A binder for this site on a putative zinc ribbon domain-containing protein has to satisfy several kinds of chemistry at once. A strand offers backbone hydrogen bonds, a loop presents proline and tryptophan rings, and a helical surface mixes hydrophobic side chains with polar and charged ones.

The target sequence is: MDNTQMKFCQSCAMPLESEELQGTNADGSRNGDYCHYCFVNGNFAKEETMEEMIESCVPFVSKGNPWPDEETARKSMLELFPQLKRWKK

The starting binder is a nanobody (VHH): QWQLVESGGGLVQAGGSLRLSCTASGFPFNINLMGWYRQTAGNEREWVAFILIGGVEAYADSVKGRFTISRDNAKNTVYLQMNSLKPEDTAVYYCAALDVDDMIMSWGQGTPVTVSS

Predicted starting complex, target first:
Amino acid sequence: MDNTQMKFCQSCAMPLESEELQGTNADGSRNGDYCHYCFVNGNFAKEETMEEMIESCVPFVSKGNPWPDEETARKSMLELFPQLKRWKK
Amino acid sequence: QWQLVESGGGLVQAGGSLRLSCTASGFPFNINLMGWYRQTAGNEREWVAFILIGGVEAYADSVKGRFTISRDNAKNTVYLQMNSLKPEDTAVYYCAALDVDDMIMSWGQGTPVTVSS
């Protein structure tokens, strides 16, 4: 009877397992949409394209956590990332 | 709120087959990724297979070639066809789904599968 949930960063899809992993707004409050690597003091930490972000994520998600290999990780992120808040239109 | 309801688990002999089903019911918004995790006694939950709304599928190496994931997008239902089952496949199988409007993944209570030798 355990319906658990996990929220993911809307920039890099990193799981946000605790409030400490959340990004920060300009006023220092937590931003629950992004991880602390992506969003700091109200700004994205790095100017980059979606494709550049996907390539930087590949090594971290392609060893069975969750994707089995790099090709699958890229295909999955190319489908999912355009739906993320940072990368939409 | 919406929830995931798994079904289709049970006891089966090694070499046999089972088909798991999972439906998102209630007020789901925008489900993209659906999939399955499993957990054996005393171990962490491990992923089994995922399928995206656009048709990208991924499988753990331990089930490749034996398990097939599919989905019915109109019914928000995902299926796992499990063939050539082994005792090592014995686990509780959990359905998971990602709502892309808020990027929250949820999973259900699980359906137990036992594969006897």

All structures and outcomes here are computed, so each verdict rests on a prediction and not on an experiment. Residues are numbered sequentially along each chain, without an antibody numbering scheme. Every mutation is made in the binder, on the best design so far, called the template.

Would the L52I mutant bind the target less well than the starting template? Yes, it is predicted to bind far less well. In CDR2, L52 rests against target W67, S76, E79 and L80, whereas the mutant cannot be placed with confidence. The two side chains match in size and hydrophobicity, so the likely problem is shape: isoleucine branches right beside the backbone.

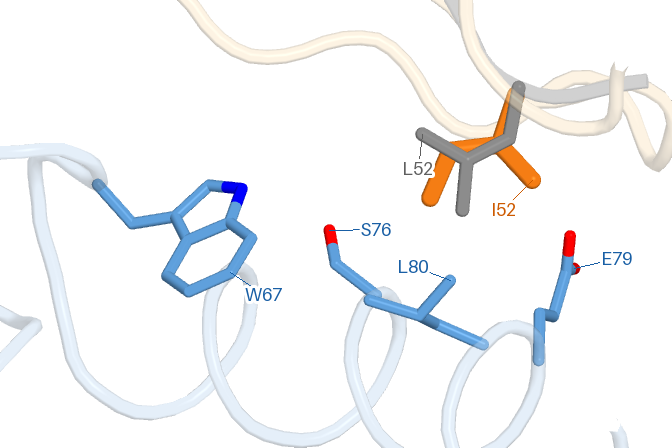
L52I is shown near target W67, S76, E79 and L80, with the old side chain gray, the new one orange and target residues blue. Only one of the repeated predictions is pictured each time, with dashes for its possible hydrogen bonds; only those that persist from model to model count as bonds in the text.

Is I104Y a good idea or a bad idea for binding? A bad idea; predicted binding drops. In CDR3, I104 lies against Q5 and K7 of the target strand. Isoleucine may fit between those side chains better than a broad ring does, but the mutant yields no reliable structure in which to check.

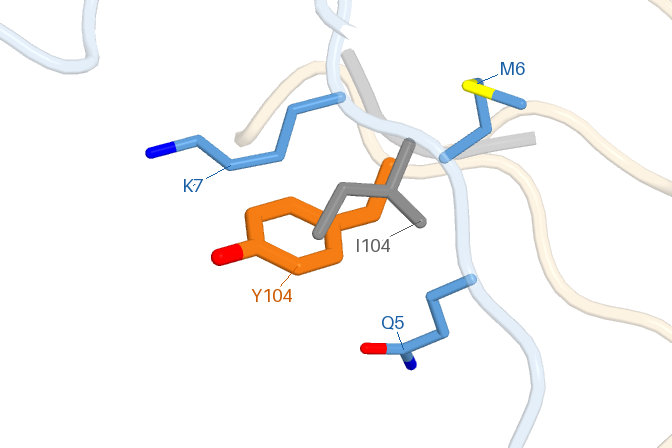
I104Y is shown beside target Q5, M6 and K7.

What does L52R do to binding? It severely impairs predicted binding. Leucine's fit against target W67, S76, E79 and L80 gives way to an uncertain binding geometry. Arginine could in principle pair with E79, but its long, charged side chain is probably hard to accommodate here.

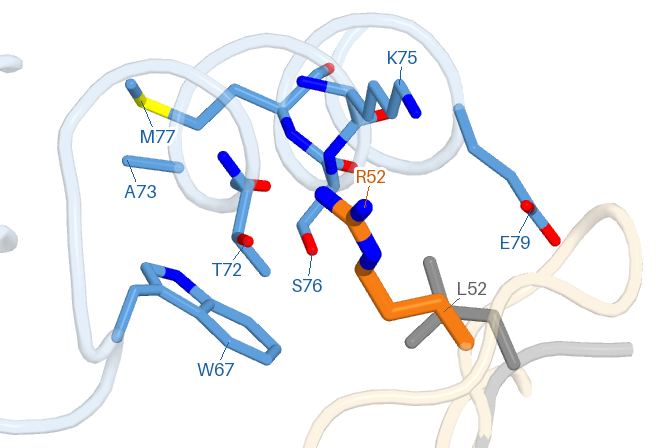
L52R is laid onto the earlier design's pose, among target residues including W67, K75, S76 and E79.

Would I53K bind less well than the template? No, it is predicted to bind better, and it becomes the new template. This CDR2 position only grazes target E79 before and after, so direct contacts do not explain the gain. Lysine may offer a longer-range attraction to that glutamate, or may simply suit contact with water better.

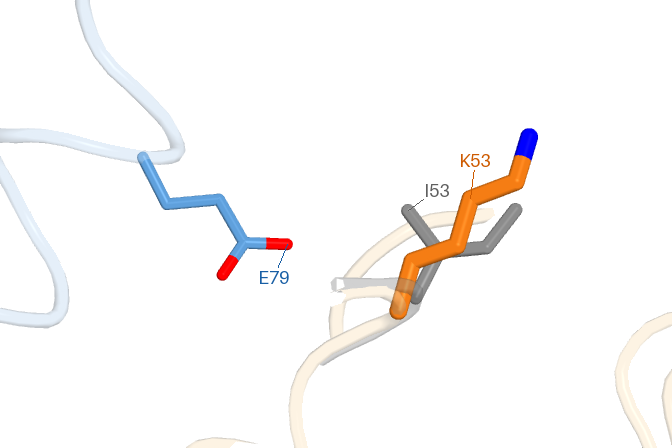
I53K is shown with target E79.

How about M105V, good idea or bad? Bad; modelled affinity falls. Both residues at this CDR3 position form a backbone hydrogen bond with target M6 and touch target F8, but the neighbouring binder S106 loses its hydrogen bond to target Q5. The shorter, branched valine may shift how this segment sits on the strand.

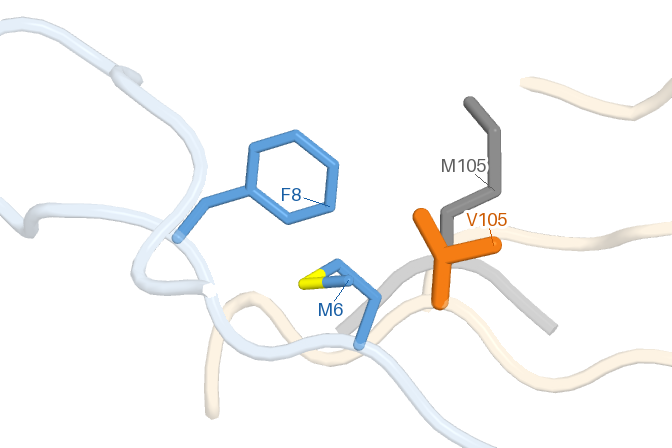
M105V is shown with target M6 and F8.

What effect does S106T have? It enhances predicted binding and joins I53K in the template. In CDR3, S106 hydrogen-bonds to target Q5, and threonine keeps that bond while also packing against Q5. Its extra methyl group plausibly adds contact without sacrificing the hydroxyl.

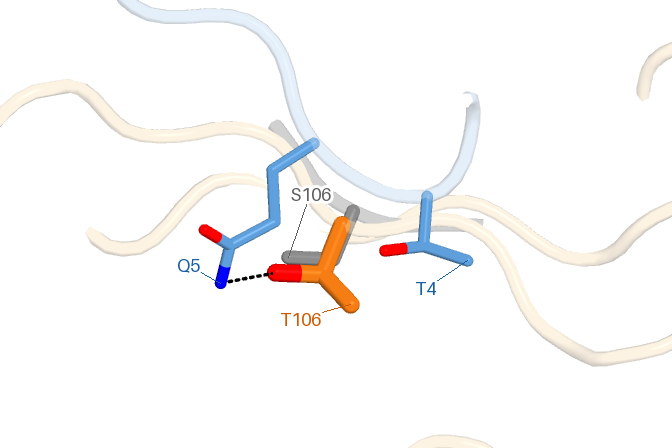
S106T is shown next to target T4 and Q5.

Would A58N weaken binding relative to this template? Yes, weaker binding is predicted. In CDR2, A58 nestles against W67 and P68 of the target loop, while asparagine keeps only the W67 contact. A polar amide seems a poorer partner for these rings than a small methyl group.

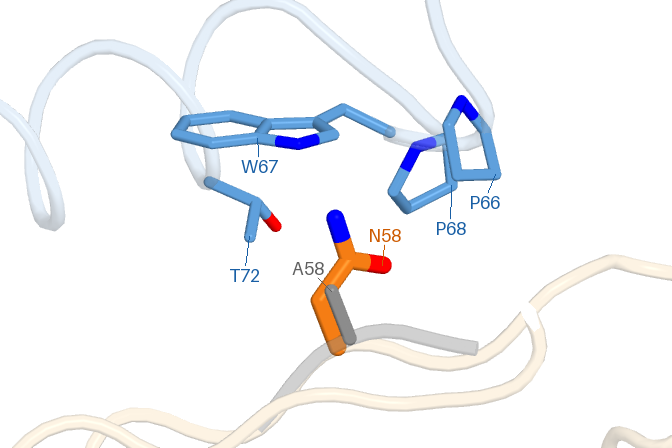
A58N is shown with target P66, W67, P68 and T72.

Is L98W a good or a bad move? A bad one; computed binding drops sharply. In CDR3, L98 only brushes target F8 and L80, which might suggest room for something larger. Yet the tryptophan mutant has no dependable placement on the target, so any gap is probably too small or poorly shaped for a rigid indole.

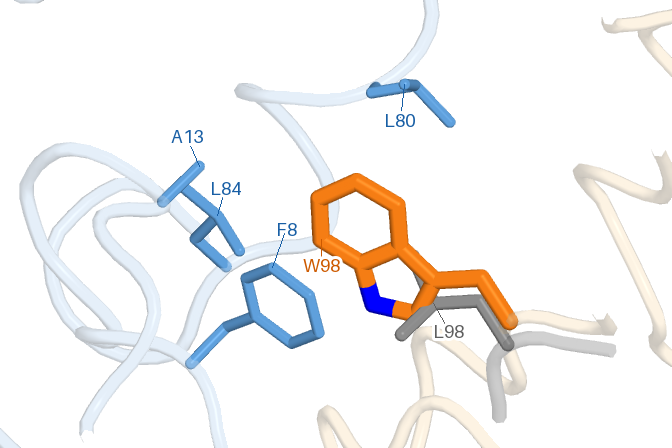
L98W is shown among target F8, A13, L80 and L84.

How does L52E affect binding? It impairs binding in the prediction. In this template, L52 contacts target S76, E79 and L80. Glutamate touches and hydrogen-bonds to S76, but brings its negative charge close to E79. Binder N32 also loses contact with target L80, and a backbone hydrogen bond that the template now shows from binder K53 to target E79 disappears. Charge repulsion plausibly outweighs the new bond.

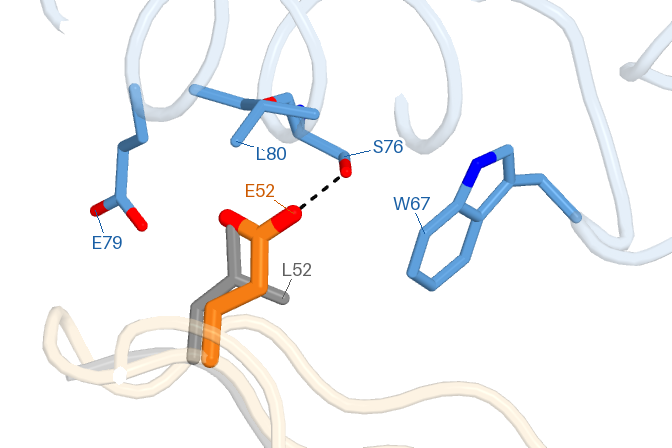
L52E is shown with target W67, S76, E79 and L80.

Would the N32R mutant bind less well? Yes, its predicted affinity is lower. In CDR1, N32 hydrogen-bonds to target E79 and leans on L80, while arginine forms a salt bridge with E79 and contacts target Q83. Binder N30 gains a hydrogen bond to Q83 and binder L98 gains contact with target F8, but binder T106 loses its bond to target Q5. The new interactions apparently do not repay the lost ones.

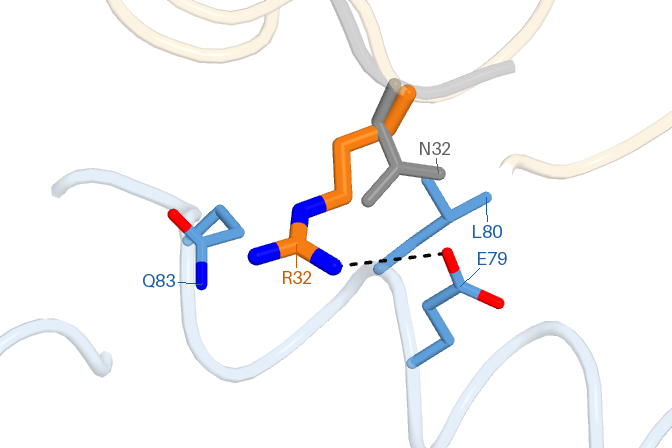
N32R is shown near target E79, L80 and Q83.

Is G54V good or bad for binding? Bad; predicted affinity falls steeply. The backbone of G54, in CDR2, hydrogen-bonds to target E79, whereas valine merely presses against that residue. Binder K53 loses its backbone bond to E79 too, and binder F50 leaves target W67, although binder L98 gains contact with target F8. Glycine probably permits a loop shape that points backbone amides at the carboxylate.

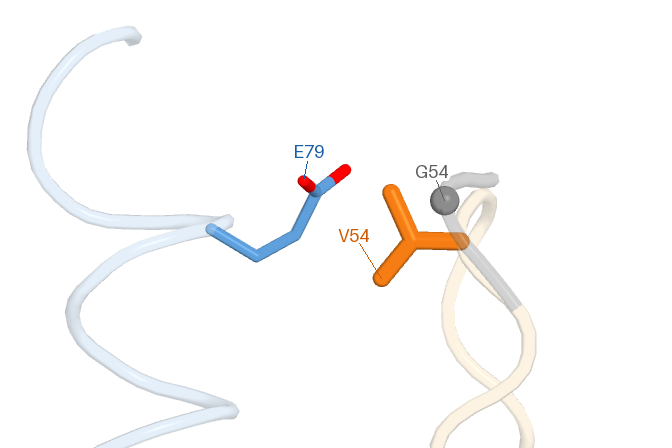
G54V is shown beside target E79.

What does V56I do to binding? It improves predicted binding and is carried forward with I53K and S106T. In CDR2, V56 contacts only target K75, while isoleucine also reaches target W67 and S76. Elsewhere, binder L98 gains contact with target F8 and binder F50 loses contact with W67. The added carbon seems to help span the target's loop and helix.

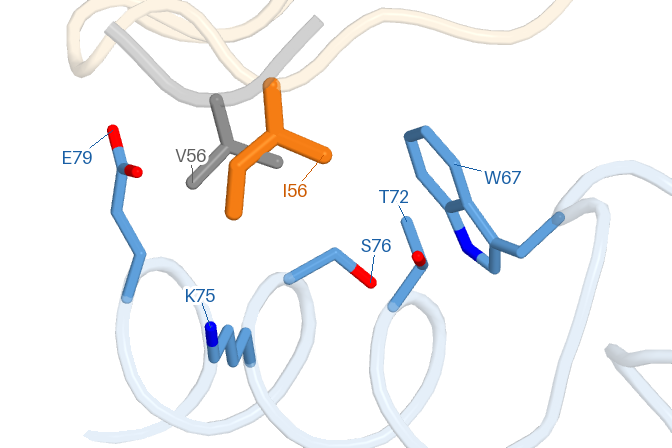
V56I is shown with target W67, T72, K75, S76 and E79.

Would L52S bind less well than the updated template? No, it is predicted to bind about as well, and the template keeps leucine. Serine trades packing against target W67, S76 and E79 for a hydrogen bond to E79. Meanwhile binder L33 meets W67, and binder V100 and M103 meet target L80. These gains may compensate for the smaller side chain.

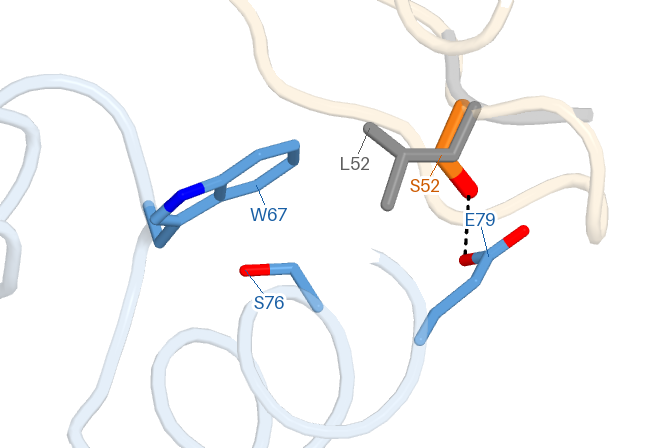
L52S is shown with target W67, S76 and E79.

And L52Y, good idea or bad? Bad; modelled binding is far weaker. Tyrosine retains leucine's contacts with target W67, S76 and E79 and adds a hydrogen bond to the S76 backbone. However, binder N32 loses its hold on target E79 and L80, and binder F50 comes away from target P66. The bulky ring appears to fit at its neighbours' expense.

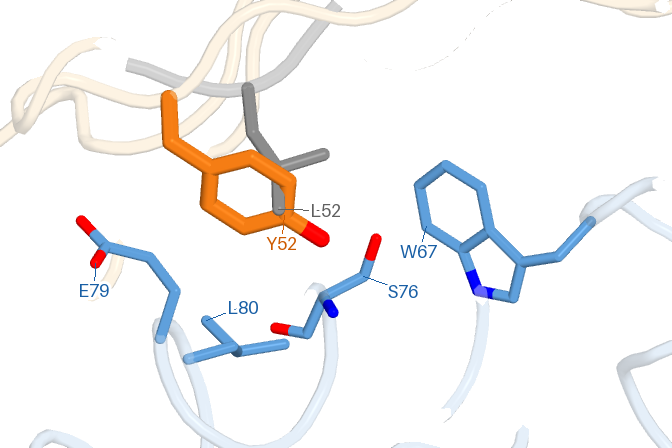
L52Y is shown among target W67, S76, E79 and L80.

How does K53N change binding? It lowers predicted affinity. The backbone hydrogen bond to target E79 survives, but binder I56 loses target W67 and S76, and binder L98 loses target F8, while binder F50 regains W67. Since lysine outperforms both isoleucine and asparagine here, its positive charge near E79 may be what helps.

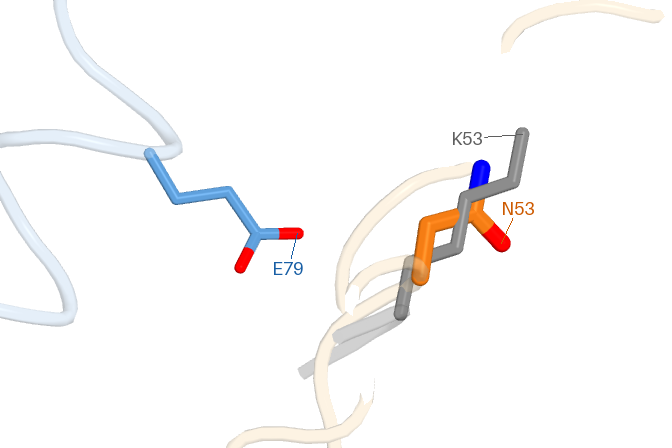
K53N is shown next to target E79.

Would the L52K mutant bind less well than the template? Yes, far less well by prediction. Leucine sits against target W67, S76 and E79, but with lysine no trustworthy arrangement emerges. As with arginine, a long, positively charged side chain seems not to fit this spot, despite the nearby glutamate.

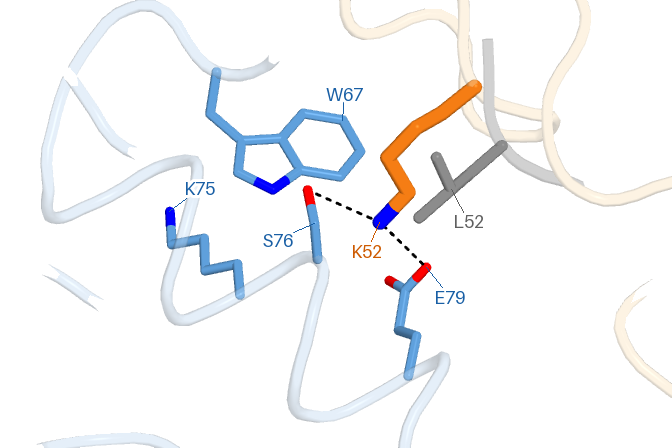
L52K is shown with target W67, K75, S76 and E79.

The best design overall carries I53K, V56I and S106T: QWQLVESGGGLVQAGGSLRLSCTASGFPFNINLMGWYRQTAGNEREWVAFILKGGIEAYADSVKGRFTISRDNAKNTVYLQMNSLKPEDTAVYYCAALDVDDMIMTWGQGTPVTVSS

It is predicted to bind far better than the starting nanobody, and its interface is modelled with moderate confidence.

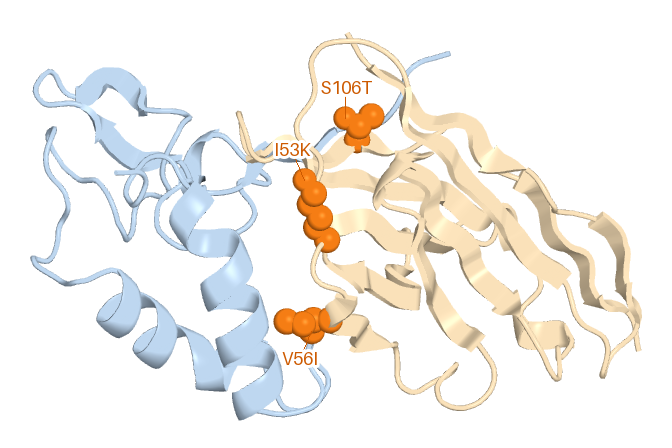
The whole final complex is shown with the target pale blue, the binder pale orange and the side chains that differ from the start as orange spheres.

Along the target strand, the predictions favor a binder that pairs backbone to backbone, as binder M103, M105 and W107 do with target F8, M6 and T4. In this part of the binder, they prefer isoleucine to tyrosine at 104, methionine to valine at 105, and threonine at 106, which both bonds to and packs against target Q5. Nearby, leucine at 98 fares much better than tryptophan.

At the target's helix and loop, they favor surrounding target E79 with hydrogen bonds from binder N32 and the backbone of binder K53 and G54, keeping a positive side chain at 53 and glycine at 54. Target W67 is well served by nonpolar binder residues: leucine at 52, isoleucine at 56 and a small alanine at 58. Position 52 also tolerates serine, but isoleucine, tyrosine and the charged residues tried there are best avoided, as are arginine at 32 and asparagine at 58. In these predictions, a new hydrogen bond or salt bridge is a poor bargain when it disturbs the contacts that other binder residues already make.